# A greasy patch between charges: a nanobody on a MoaD/ThiS family protein

The target was a MoaD/ThiS family protein from Ignisphaera aggregans, a family best known for small sulfur-carrier proteins. The site posed a mixed chemical problem. Its middle was nonpolar, with Phe15, Leu17, Ile20, Val22 and Ile41 close together. Around that lay charge: Glu13, Glu19 and Glu23 were acidic, and Lys44 was basic. Its strands and loops also offered backbone groups that needed hydrogen-bonding partners. A binder had to cover the grease without wasting the polar rim.

Target sequence: MRLKIKLFSVYKEAFGLHEITVELHANEITVENLINTLATISAKFNKIVKEFPPAILVNGLPLQKSDKIYGDCEVVLFPPASGGFLVKSFSSLRGTSNSKIS

The binder was a nanobody, numbered here sequentially along the chain rather than by an antibody scheme.

Starting nanobody: QVQLQESGGGSVQAGGSLTLSCAASGYTGSIKYTGWFRQAPGKENEGVAAISRGGRITTYADSVKGRFTISRDNAKDTVYLRMNSLKPEDTAIYYCASGSDITLDPDEVDYWGQGTQVTVSS

The two are predicted to dock like this:
């Protein structure tokens, strides 16, 4: 399976990368194991995900850490939507342009 | 000691293809990725593509996405950069690089190769 990982905010800053492709021989992976896989290749990312656990969208749908990802898809890592922080605008986000997203 | 040796550079006309190779030796357990960087005359060094040591994780600069493919031979510590649809703007010295944290930022690279010249004529 092939996953396209899009990184925003502190996760983008920790990697210094906007997009990472992960190729797996498996047909599924949990959200938690995907995050752990990314953490093995960046000490900065490993540190930031422990401090700031990311919110996860898979093909635009929110998933929890124990949920499984199947097939080829897009995975978005961004800061959790809690009071006081911005999430970057996406064209697919409820059809609203220029949403407060970072 | 970590050693990186590039090969496969040369001259090609715009629209052509080249494949670069980076043979690595002396890797420690802390080495997690191999990447390609380039520096054109009068320009800053910039990341092109990187691949994790296990070969499962890749990233590309936007300027090369869809044209370049990074890959590795699992049986050897050899990384390839297949460059298709080459443009004159791709003319540069290409450097193999490695380190502990995957990056396209040249300031965060731990080890550098010697470089190989790629020249794309219009």
């Amino acid at each position: 399976m092939r996953l396209k990982i899009k990184l925003f905010s502190v996760y983008k800053e920790a990697f210094g990368l906007h997009e990472i492709t992960v190729e797996l021989h498996a047909n599924e992976i949990t959200v938690e194991n995907l995050i752990n896989t990314l953490a093995t290749i960046s000490a900065k990312f490993n540190k930031i995900v422990k401090e700031f656990p990311p919110a996860i969208l898979v093909n635009g749908l929110p998933l929890q850490k124990s949920d499984k990802i199947y097939g080829d898809c897009e995975v978005v890592l961004f800061p959790p939507a809690s009071g006081g922080f911005l999430v970057k605008s996406f064209s697919s986000l409820r059809g609203t342009s220029n949403s407060k997203i970072s | 000691q970590v050693q990186l040796q590039e090969s496969g550079g040369g001259s090609v006309q715009a629209g052509g293809s080249l494949t670069l190779s980076c043979a690595a030796s002396g890797y420690t357990g802390s080495i997690k990725y191999t990447g390609w960087f380039r520096q054109a005359p009068g320009k800053e060094n910039e990341g092109v593509a990187a691949i994790s040591r296990g070969g499962r994780i890749t990233t590309y600069a936007d300027s090369v996405k869809g044209r370049f493919t990074i890959s590795r031979d699992n049986a050897k510590d050899t990384v390839y950069l297949r460059m298709n649809s080459l443009k004159p703007e791709d003319t540069a010295i290409y450097y193999c690089a490695s380190g502990s944290d995957i990056t396209l930022d040249p300031d965060e690279v731990d080890y550098w190769g010697q470089g190989t010249q790629v020249t794309v004529s219009s």

In the starting model, CDR2 lay along the target strand. Arg56 and Thr58 made backbone-to-backbone hydrogen bonds with Glu23 and Thr21, Ile57 sat on Val22 and Ile41, and Thr59 reached Leu17, Ile20 and the backbone of Glu19. Framework Lys65 paired with Glu19. In CDR3, Asp101 met Ser42 and Ala43, Ile102 covered Phe15 and Ile41, Leu104 touched Leu17, and Glu108 formed a salt bridge with Lys44.

Every structure and every binding effect described here was computed by a prediction model; none was measured in a laboratory. Each mutant was built on the parent, the best design so far, and replaced it only if it was predicted to bind better.

## CDR1 and the first half of CDR3

The first mutant was K32R/I102F, one swap in CDR1 and one in CDR3. Predicted affinity rose, and it became the parent. Lys32 had made only slight contact with Thr40 and Ile41; Arg32 hydrogen-bonded to the backbone of Thr40 and rested on Ile41. Phe102 kept the backbone bond with Ile41 and extended its cover from Phe15 and Ile41 to Leu17 and Ile20. The larger aromatic side chain probably suited this nonpolar patch, though the two swaps were not separated.

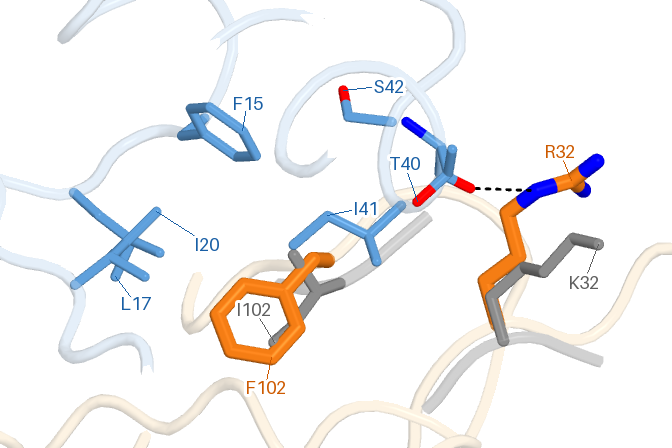
Close-up of K32R and I102F, with the old side chains gray, the new ones orange, and target residues including Phe15, Leu17, Ile20, Thr40 and Ile41 blue. The close-ups each come from a single predicted structure, whose polar contacts are dashed; the text goes by what most predictions agree on, which may be fewer bonds.

Next came D101F/E108Q, both in CDR3. Predicted affinity fell sharply, so the parent stayed. Asp101 had hydrogen-bonded to the backbone of Ala43, whereas Phe101 only grazed Ile41 and Ala43. Glu108 had paired with Lys44, and Gln108 held no stable contact. A likely reason is that neither replacement carried the negative charge of the original, but the share of each swap remained unknown.

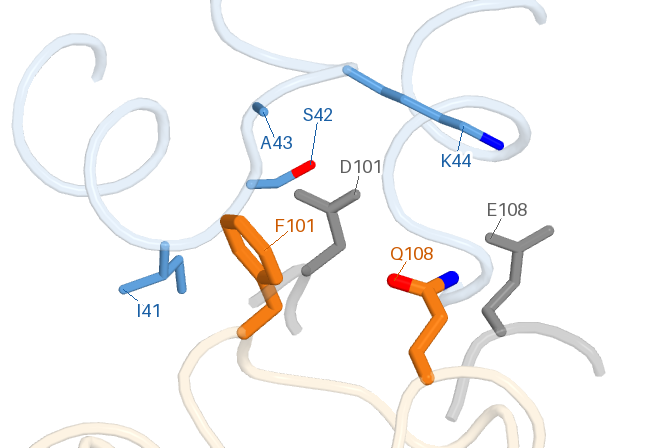
Close-up of D101F and E108Q, with target residues Ile41, Ser42, Ala43 and Lys44.

S100P was a single swap at the start of the CDR3 contact region. Predicted affinity was essentially unchanged, and the parent was kept. Both Ser100 and Pro100 made only marginal contact with Ile41, so the interface probably had little to gain or lose there.

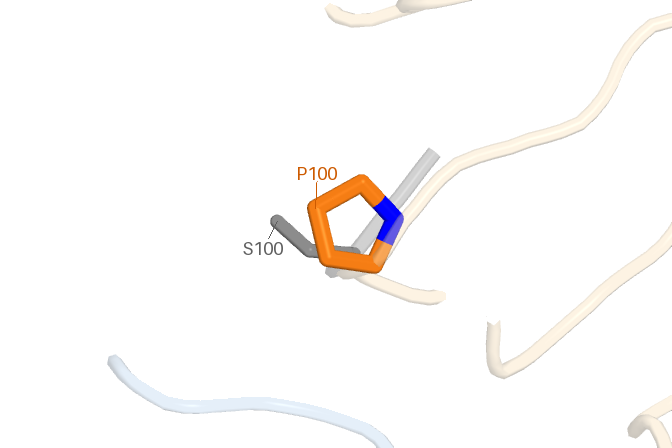
Close-up of S100P, where no target residue is close enough to be drawn.

## CDR2 and CDR3 around the nonpolar centre

I57F changed one CDR2 residue over the middle of the patch. The swap was predicted to strengthen binding, and the mutant became the new parent. Ile57 had covered Val22 and Ile41; Phe57 covered both and also reached Ile20 and Thr37. Because this swap was made alone, the predicted gain belonged to it, and the bigger nonpolar surface was the probable cause.

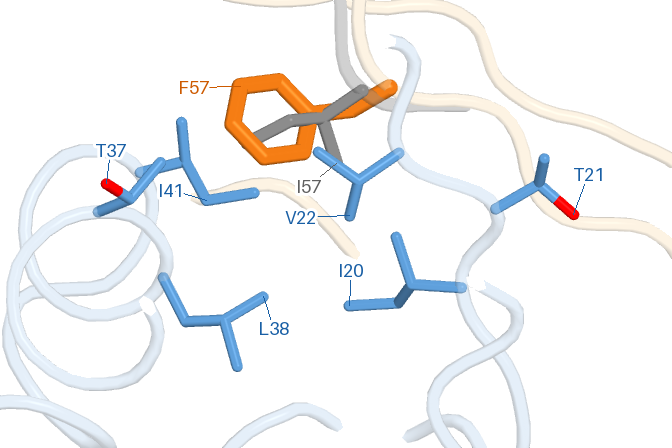
Close-up of I57F, with target residues including Ile20, Val22, Thr37 and Ile41.

F102L/T103D then altered two neighbours in CDR3. It was predicted to weaken binding greatly, and the parent stood. In the parent, Phe102 covered Leu17, Ile20 and Ile41, while the Thr103 side chain hydrogen-bonded to the backbone of Phe15. The mutant's placement was too uncertain for its contacts to be read. An acidic residue beside a nonpolar patch may have been costly, but the pair left that unproven.

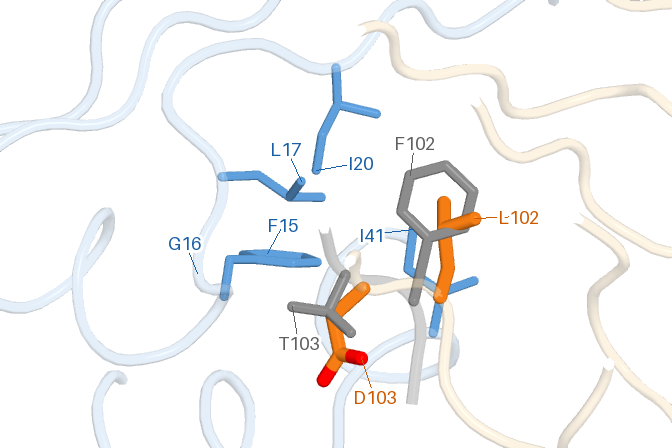
Close-up of F102L and T103D, with target residues Phe15, Gly16, Leu17, Ile20 and Ile41.

D101N/L104Y was the next CDR3 pair. Predicted affinity decreased, and the parent was retained. Asn101 kept the hydrogen bond to the Ala43 backbone but lost its packing against Ser42 and Ala43. Tyr104 stayed on Leu17 and added a backbone-to-backbone bond with Phe15, while Glu108 gained packing on Lys44. Loss of the charge at 101 may have mattered, yet the contacts alone did not settle why the balance was unfavorable.

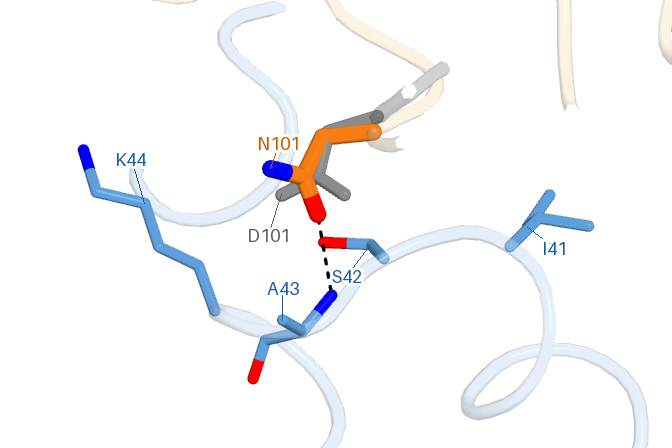
Close-up of D101N, with target residues Ile41, Ser42, Ala43 and Lys44.

F57L/D101T trimmed the CDR2 aromatic and changed the CDR3 acid together. Predicted affinity dropped steeply; the parent remained in place. Leu57 still met Ile20, Val22 and Ile41 but no longer Thr37. Thr101 touched Ser42, without the packing on Ala43 or the hydrogen bond to its backbone. The smaller side chain at 57 was one plausible cost, and the lost polar contact at 101 was another part of the same unseparated result.

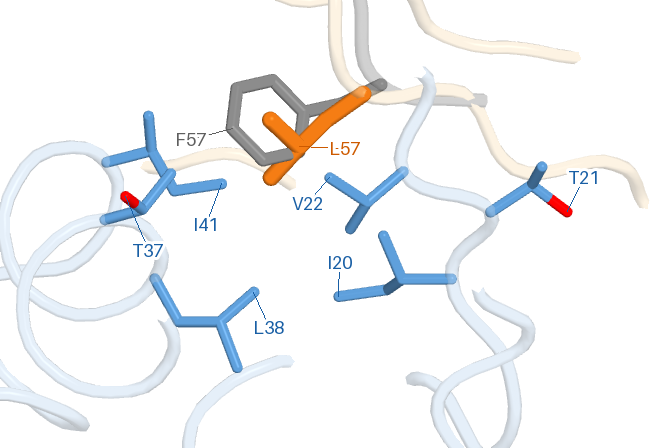
Close-up of F57L, with target residues including Ile20, Val22, Thr37 and Ile41.

R56I/L104Q joined a CDR2 swap to one in CDR3. The mutant was predicted to bind far more weakly, and the parent was not replaced. Ile56 preserved the backbone-to-backbone bond with Glu23, and Gln104 still lay against Leu17. Those surviving contacts did not explain so large a predicted loss. Putting polar glutamine against nonpolar Leu17 may have contributed.

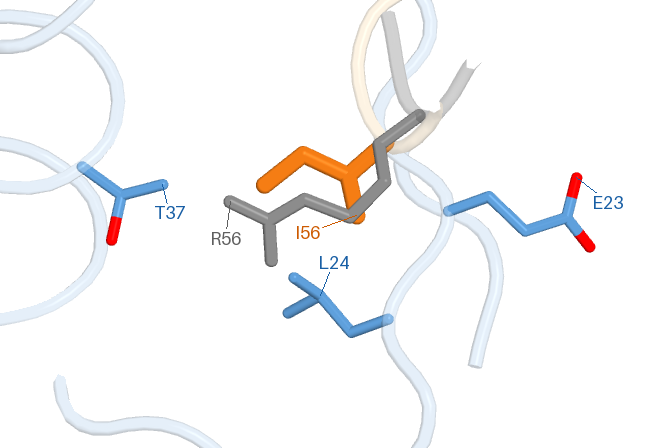
Close-up of R56I, with target residues Glu23, Leu24 and Thr37.

## CDR3 along the loop from Glu13 to Leu17

L104F/D105N changed adjacent CDR3 residues. Predicted affinity increased, and this mutant became the parent. Leu104 had touched Leu17 alone; Phe104 covered Gly16 and Leu17 and gained a backbone-to-backbone hydrogen bond with Phe15. Asp105 had only brushed Gly16, while the Asn105 side chain hydrogen-bonded to the backbone of Glu13. The larger nonpolar surface at 104 probably helped, although the contribution of Asn105 could not be separated from it.

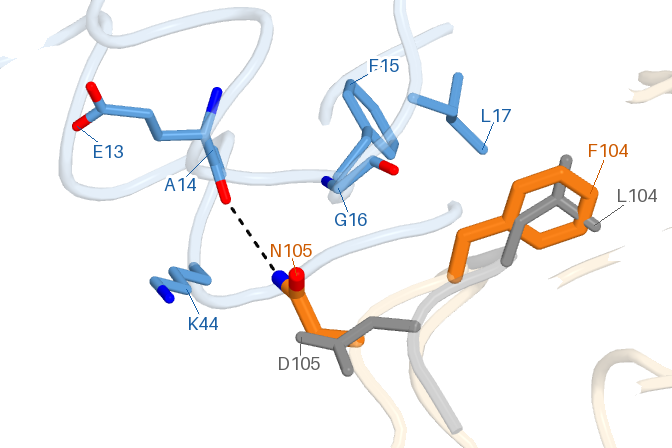
Close-up of L104F and D105N, with target residues including Glu13, Phe15, Gly16 and Leu17.

T58Y/F104T put a large residue in CDR2 and a small one in CDR3. It was predicted to weaken binding, and the parent held. Tyr58 kept the backbone pairing with Thr21, packed on Thr21 and Glu23, and added hydrogen bonds to Arg2 and Glu23. Thr104, however, lost the backbone bond with Phe15 and nearly all contact with Gly16 and Leu17, and Asn105 lost its bond to Glu13. The smaller side chain at 104 probably outweighed whatever Tyr58 offered.

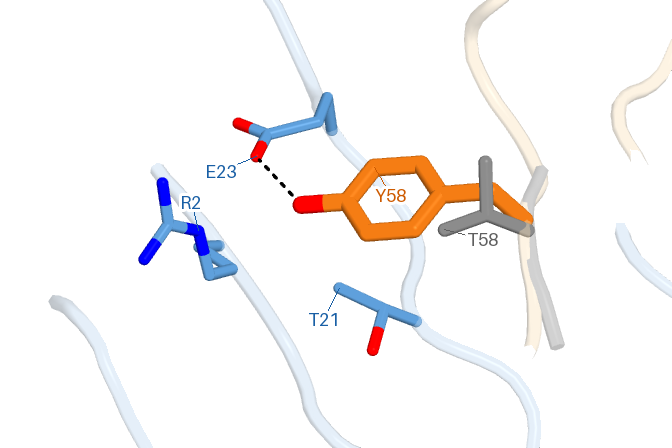
Close-up of T58Y, with target residues Arg2, Thr21 and Glu23.

## Positions 57 and 102 over Ile20 and Ile41

F57L/F102E changed both aromatics over the centre of the patch. Predicted affinity plunged, leaving the parent unchanged. Phe57 had covered Ile20, Val22, Thr37, Leu38 and Ile41; Phe102 had covered Phe15, Leu17, Ile20 and Ile41. No trustworthy contacts could be assigned to either replacement. A negative charge at 102 was a poor match for such nonpolar surroundings, which may explain part of the predicted loss.

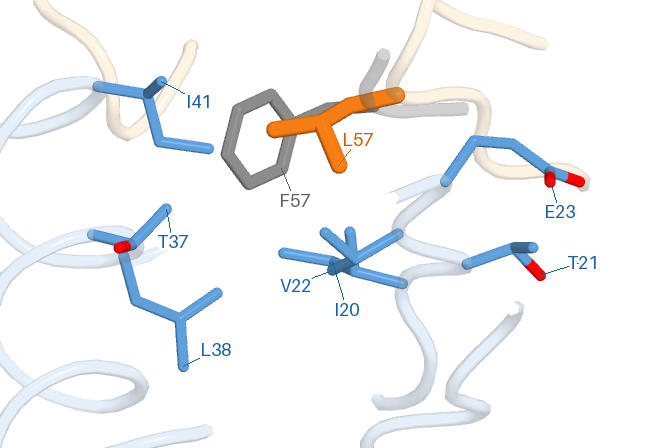
Close-up of F57L, with the variant laid onto the earlier design's pose and target residues including Ile20, Val22, Thr37, Leu38 and Ile41.

F57W/E108D was a gentler pair, trading one aromatic for another and one acid for another. Predicted affinity held level, and the parent was kept. Trp57 met the same five residues as Phe57, and Asp108 maintained both the packing and the salt bridge with Lys44. Asp101 lost its packing on Ala43. Conserved aromaticity and charge probably accounted for the level result, though small opposing effects could have cancelled.

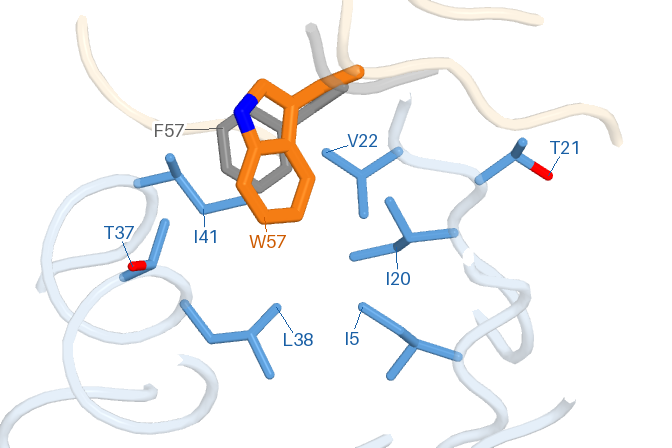
Close-up of F57W, with target residues including Ile20, Val22, Thr37, Leu38 and Ile41.

F102T tested position 102 on its own. The swap was predicted to weaken binding severely, and the parent stayed. Phe102 had spanned four nonpolar residues and held a backbone bond with Ile41; the threonine mutant had no placement reliable enough to compare. Here the predicted loss belonged to one swap, and threonine's smaller, more polar side chain was the likely reason.

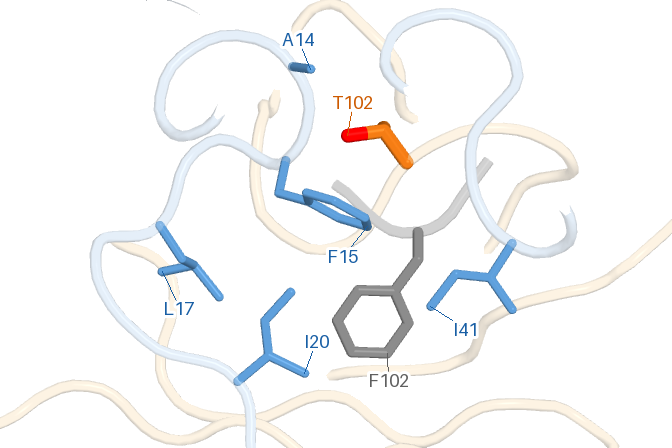
Close-up of F102T, with target residues including Phe15, Leu17, Ile20 and Ile41.

## CDR1, CDR2 and CDR3 in combination

R32F/F104P paired a CDR1 swap with one in CDR3. Predicted affinity fell by a wide margin, so the parent was retained. Phe32 had no stable target contact, and its nonpolar side chain could not replace the hydrogen bond from Arg32 to the Thr40 backbone. Pro104 still touched Gly16 and Leu17 but lost the backbone bond with Phe15. Asp101 also lost its packing on Ser42 and Ala43, and Thr103 its bond to Phe15.

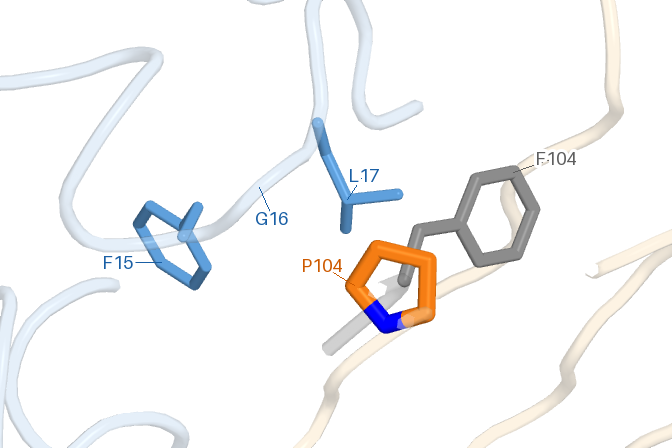
Close-up of F104P, with target residues Phe15, Gly16 and Leu17.

F102L/F104L replaced two CDR3 aromatics with leucine. It was predicted to bind much more weakly, and the parent stood. Leu102 kept the Ile41 backbone bond and packed on Leu17, Ile20 and Ile41, but not Phe15. Leu104 kept Leu17 while losing Gly16 and the backbone bond with Phe15. The side-chain bonds from Thr103 to Phe15 and Asn105 to Glu13 disappeared too. Leucine was nonpolar enough, but probably too small for this surface.

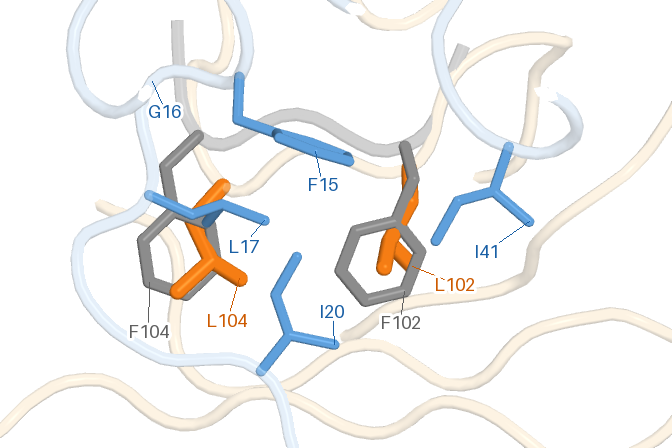
Close-up of F102L and F104L, with target residues Phe15, Gly16, Leu17, Ile20 and Ile41.

F57I/T103F reduced one side chain and enlarged another. Predicted affinity declined heavily, and the parent was not displaced. Ile57 lost contact with Ile20. Phe103 packed on Ala14, Phe15 and Gly16, but could not supply the hydrogen bond that Thr103 had made to the Phe15 backbone. Arg32 gained packing on Ile41 and Asp101 a bond to Ser42, while Asp101 lost Ala43 and Phe102 lost Leu17 and Ile20. The added bulk at 103 may have disturbed its neighbour.

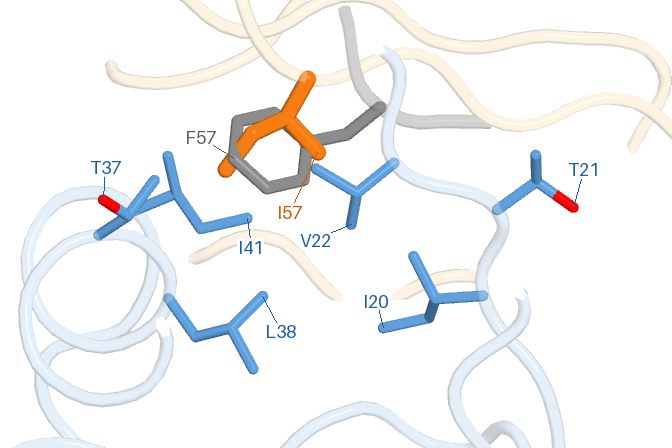
Close-up of F57I, with target residues including Ile20, Val22, Thr37, Leu38 and Ile41.

R32L/F102M changed CDR1 and CDR3 together. Predicted affinity went down, and the parent remained. Leu32 made no stable contact and, being nonpolar, could not replace the arginine's hydrogen bond to Thr40. Met102 kept Leu17, Ile41 and the backbone bond, but lost Phe15 and Ile20. Thr59 gained packing on Ile20, which evidently did not make up the predicted deficit.

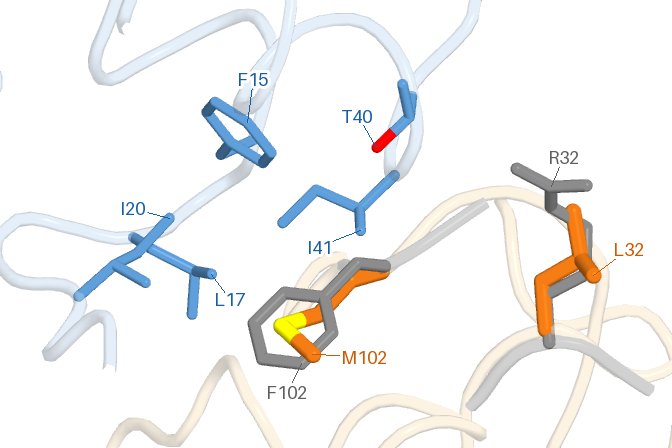
Close-up of R32L and F102M, with target residues Phe15, Leu17, Ile20, Thr40 and Ile41.

## The whole interface and what it wanted

The overall best was the L104F/D105N mutant, which also carried K32R, I102F and I57F. Its predicted affinity was far higher than that of the starting nanobody, and its modelled interface was confident.

Best nanobody: QVQLQESGGGSVQAGGSLTLSCAASGYTGSIRYTGWFRQAPGKENEGVAAISRGGRFTTYADSVKGRFTISRDNAKDTVYLRMNSLKPEDTAIYYCASGSDFTFNPDEVDYWGQGTQVTVSS

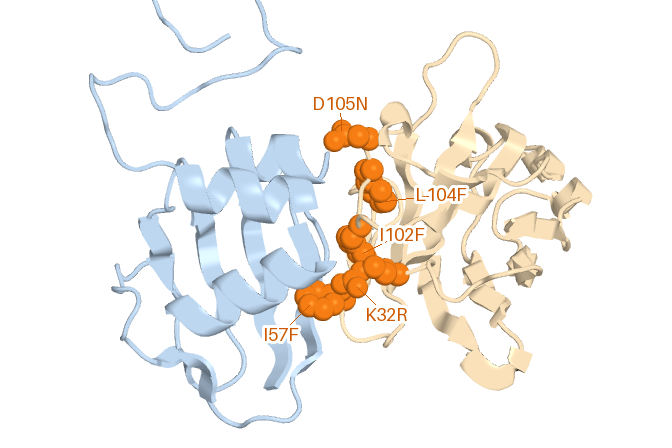
The whole final complex, with the target pale blue, the binder pale orange, and side chains that differ from the start shown as orange spheres.

The predictions favored large aromatic side chains over the nonpolar centre. At 57, phenylalanine beat isoleucine in a clean comparison, and tryptophan appeared tolerated. At 102, phenylalanine was strongly preferred to threonine; leucine, methionine and glutamate appeared only in weaker pairs. At 104, phenylalanine came with a predicted gain, but every test there was paired, and tyrosine's poor showing arrived alongside D101N.

The rim called for polar side chains in particular places. The predictions favored keeping an acid at 108 for Lys44, aspartate at 101 for the Ala43 backbone, arginine at 32 for Thr40, threonine at 103 for Phe15 and asparagine at 105 for Glu13. All of these rested on paired swaps, so they were sensible defaults rather than proven requirements. The backbone pairing of 56 and 58 with the strand was also worth preserving, and it survived the side-chain swaps tried there.

The things to avoid were small or charged residues at 102, trimming the aromatic at 57, and trading the polar contacts of 32, 101 or 103 for nonpolar bulk. Position 100 mattered little in the one swap tested. For this target, the predictions favored a broad aromatic cover at the centre and well-matched polar groups around its edge.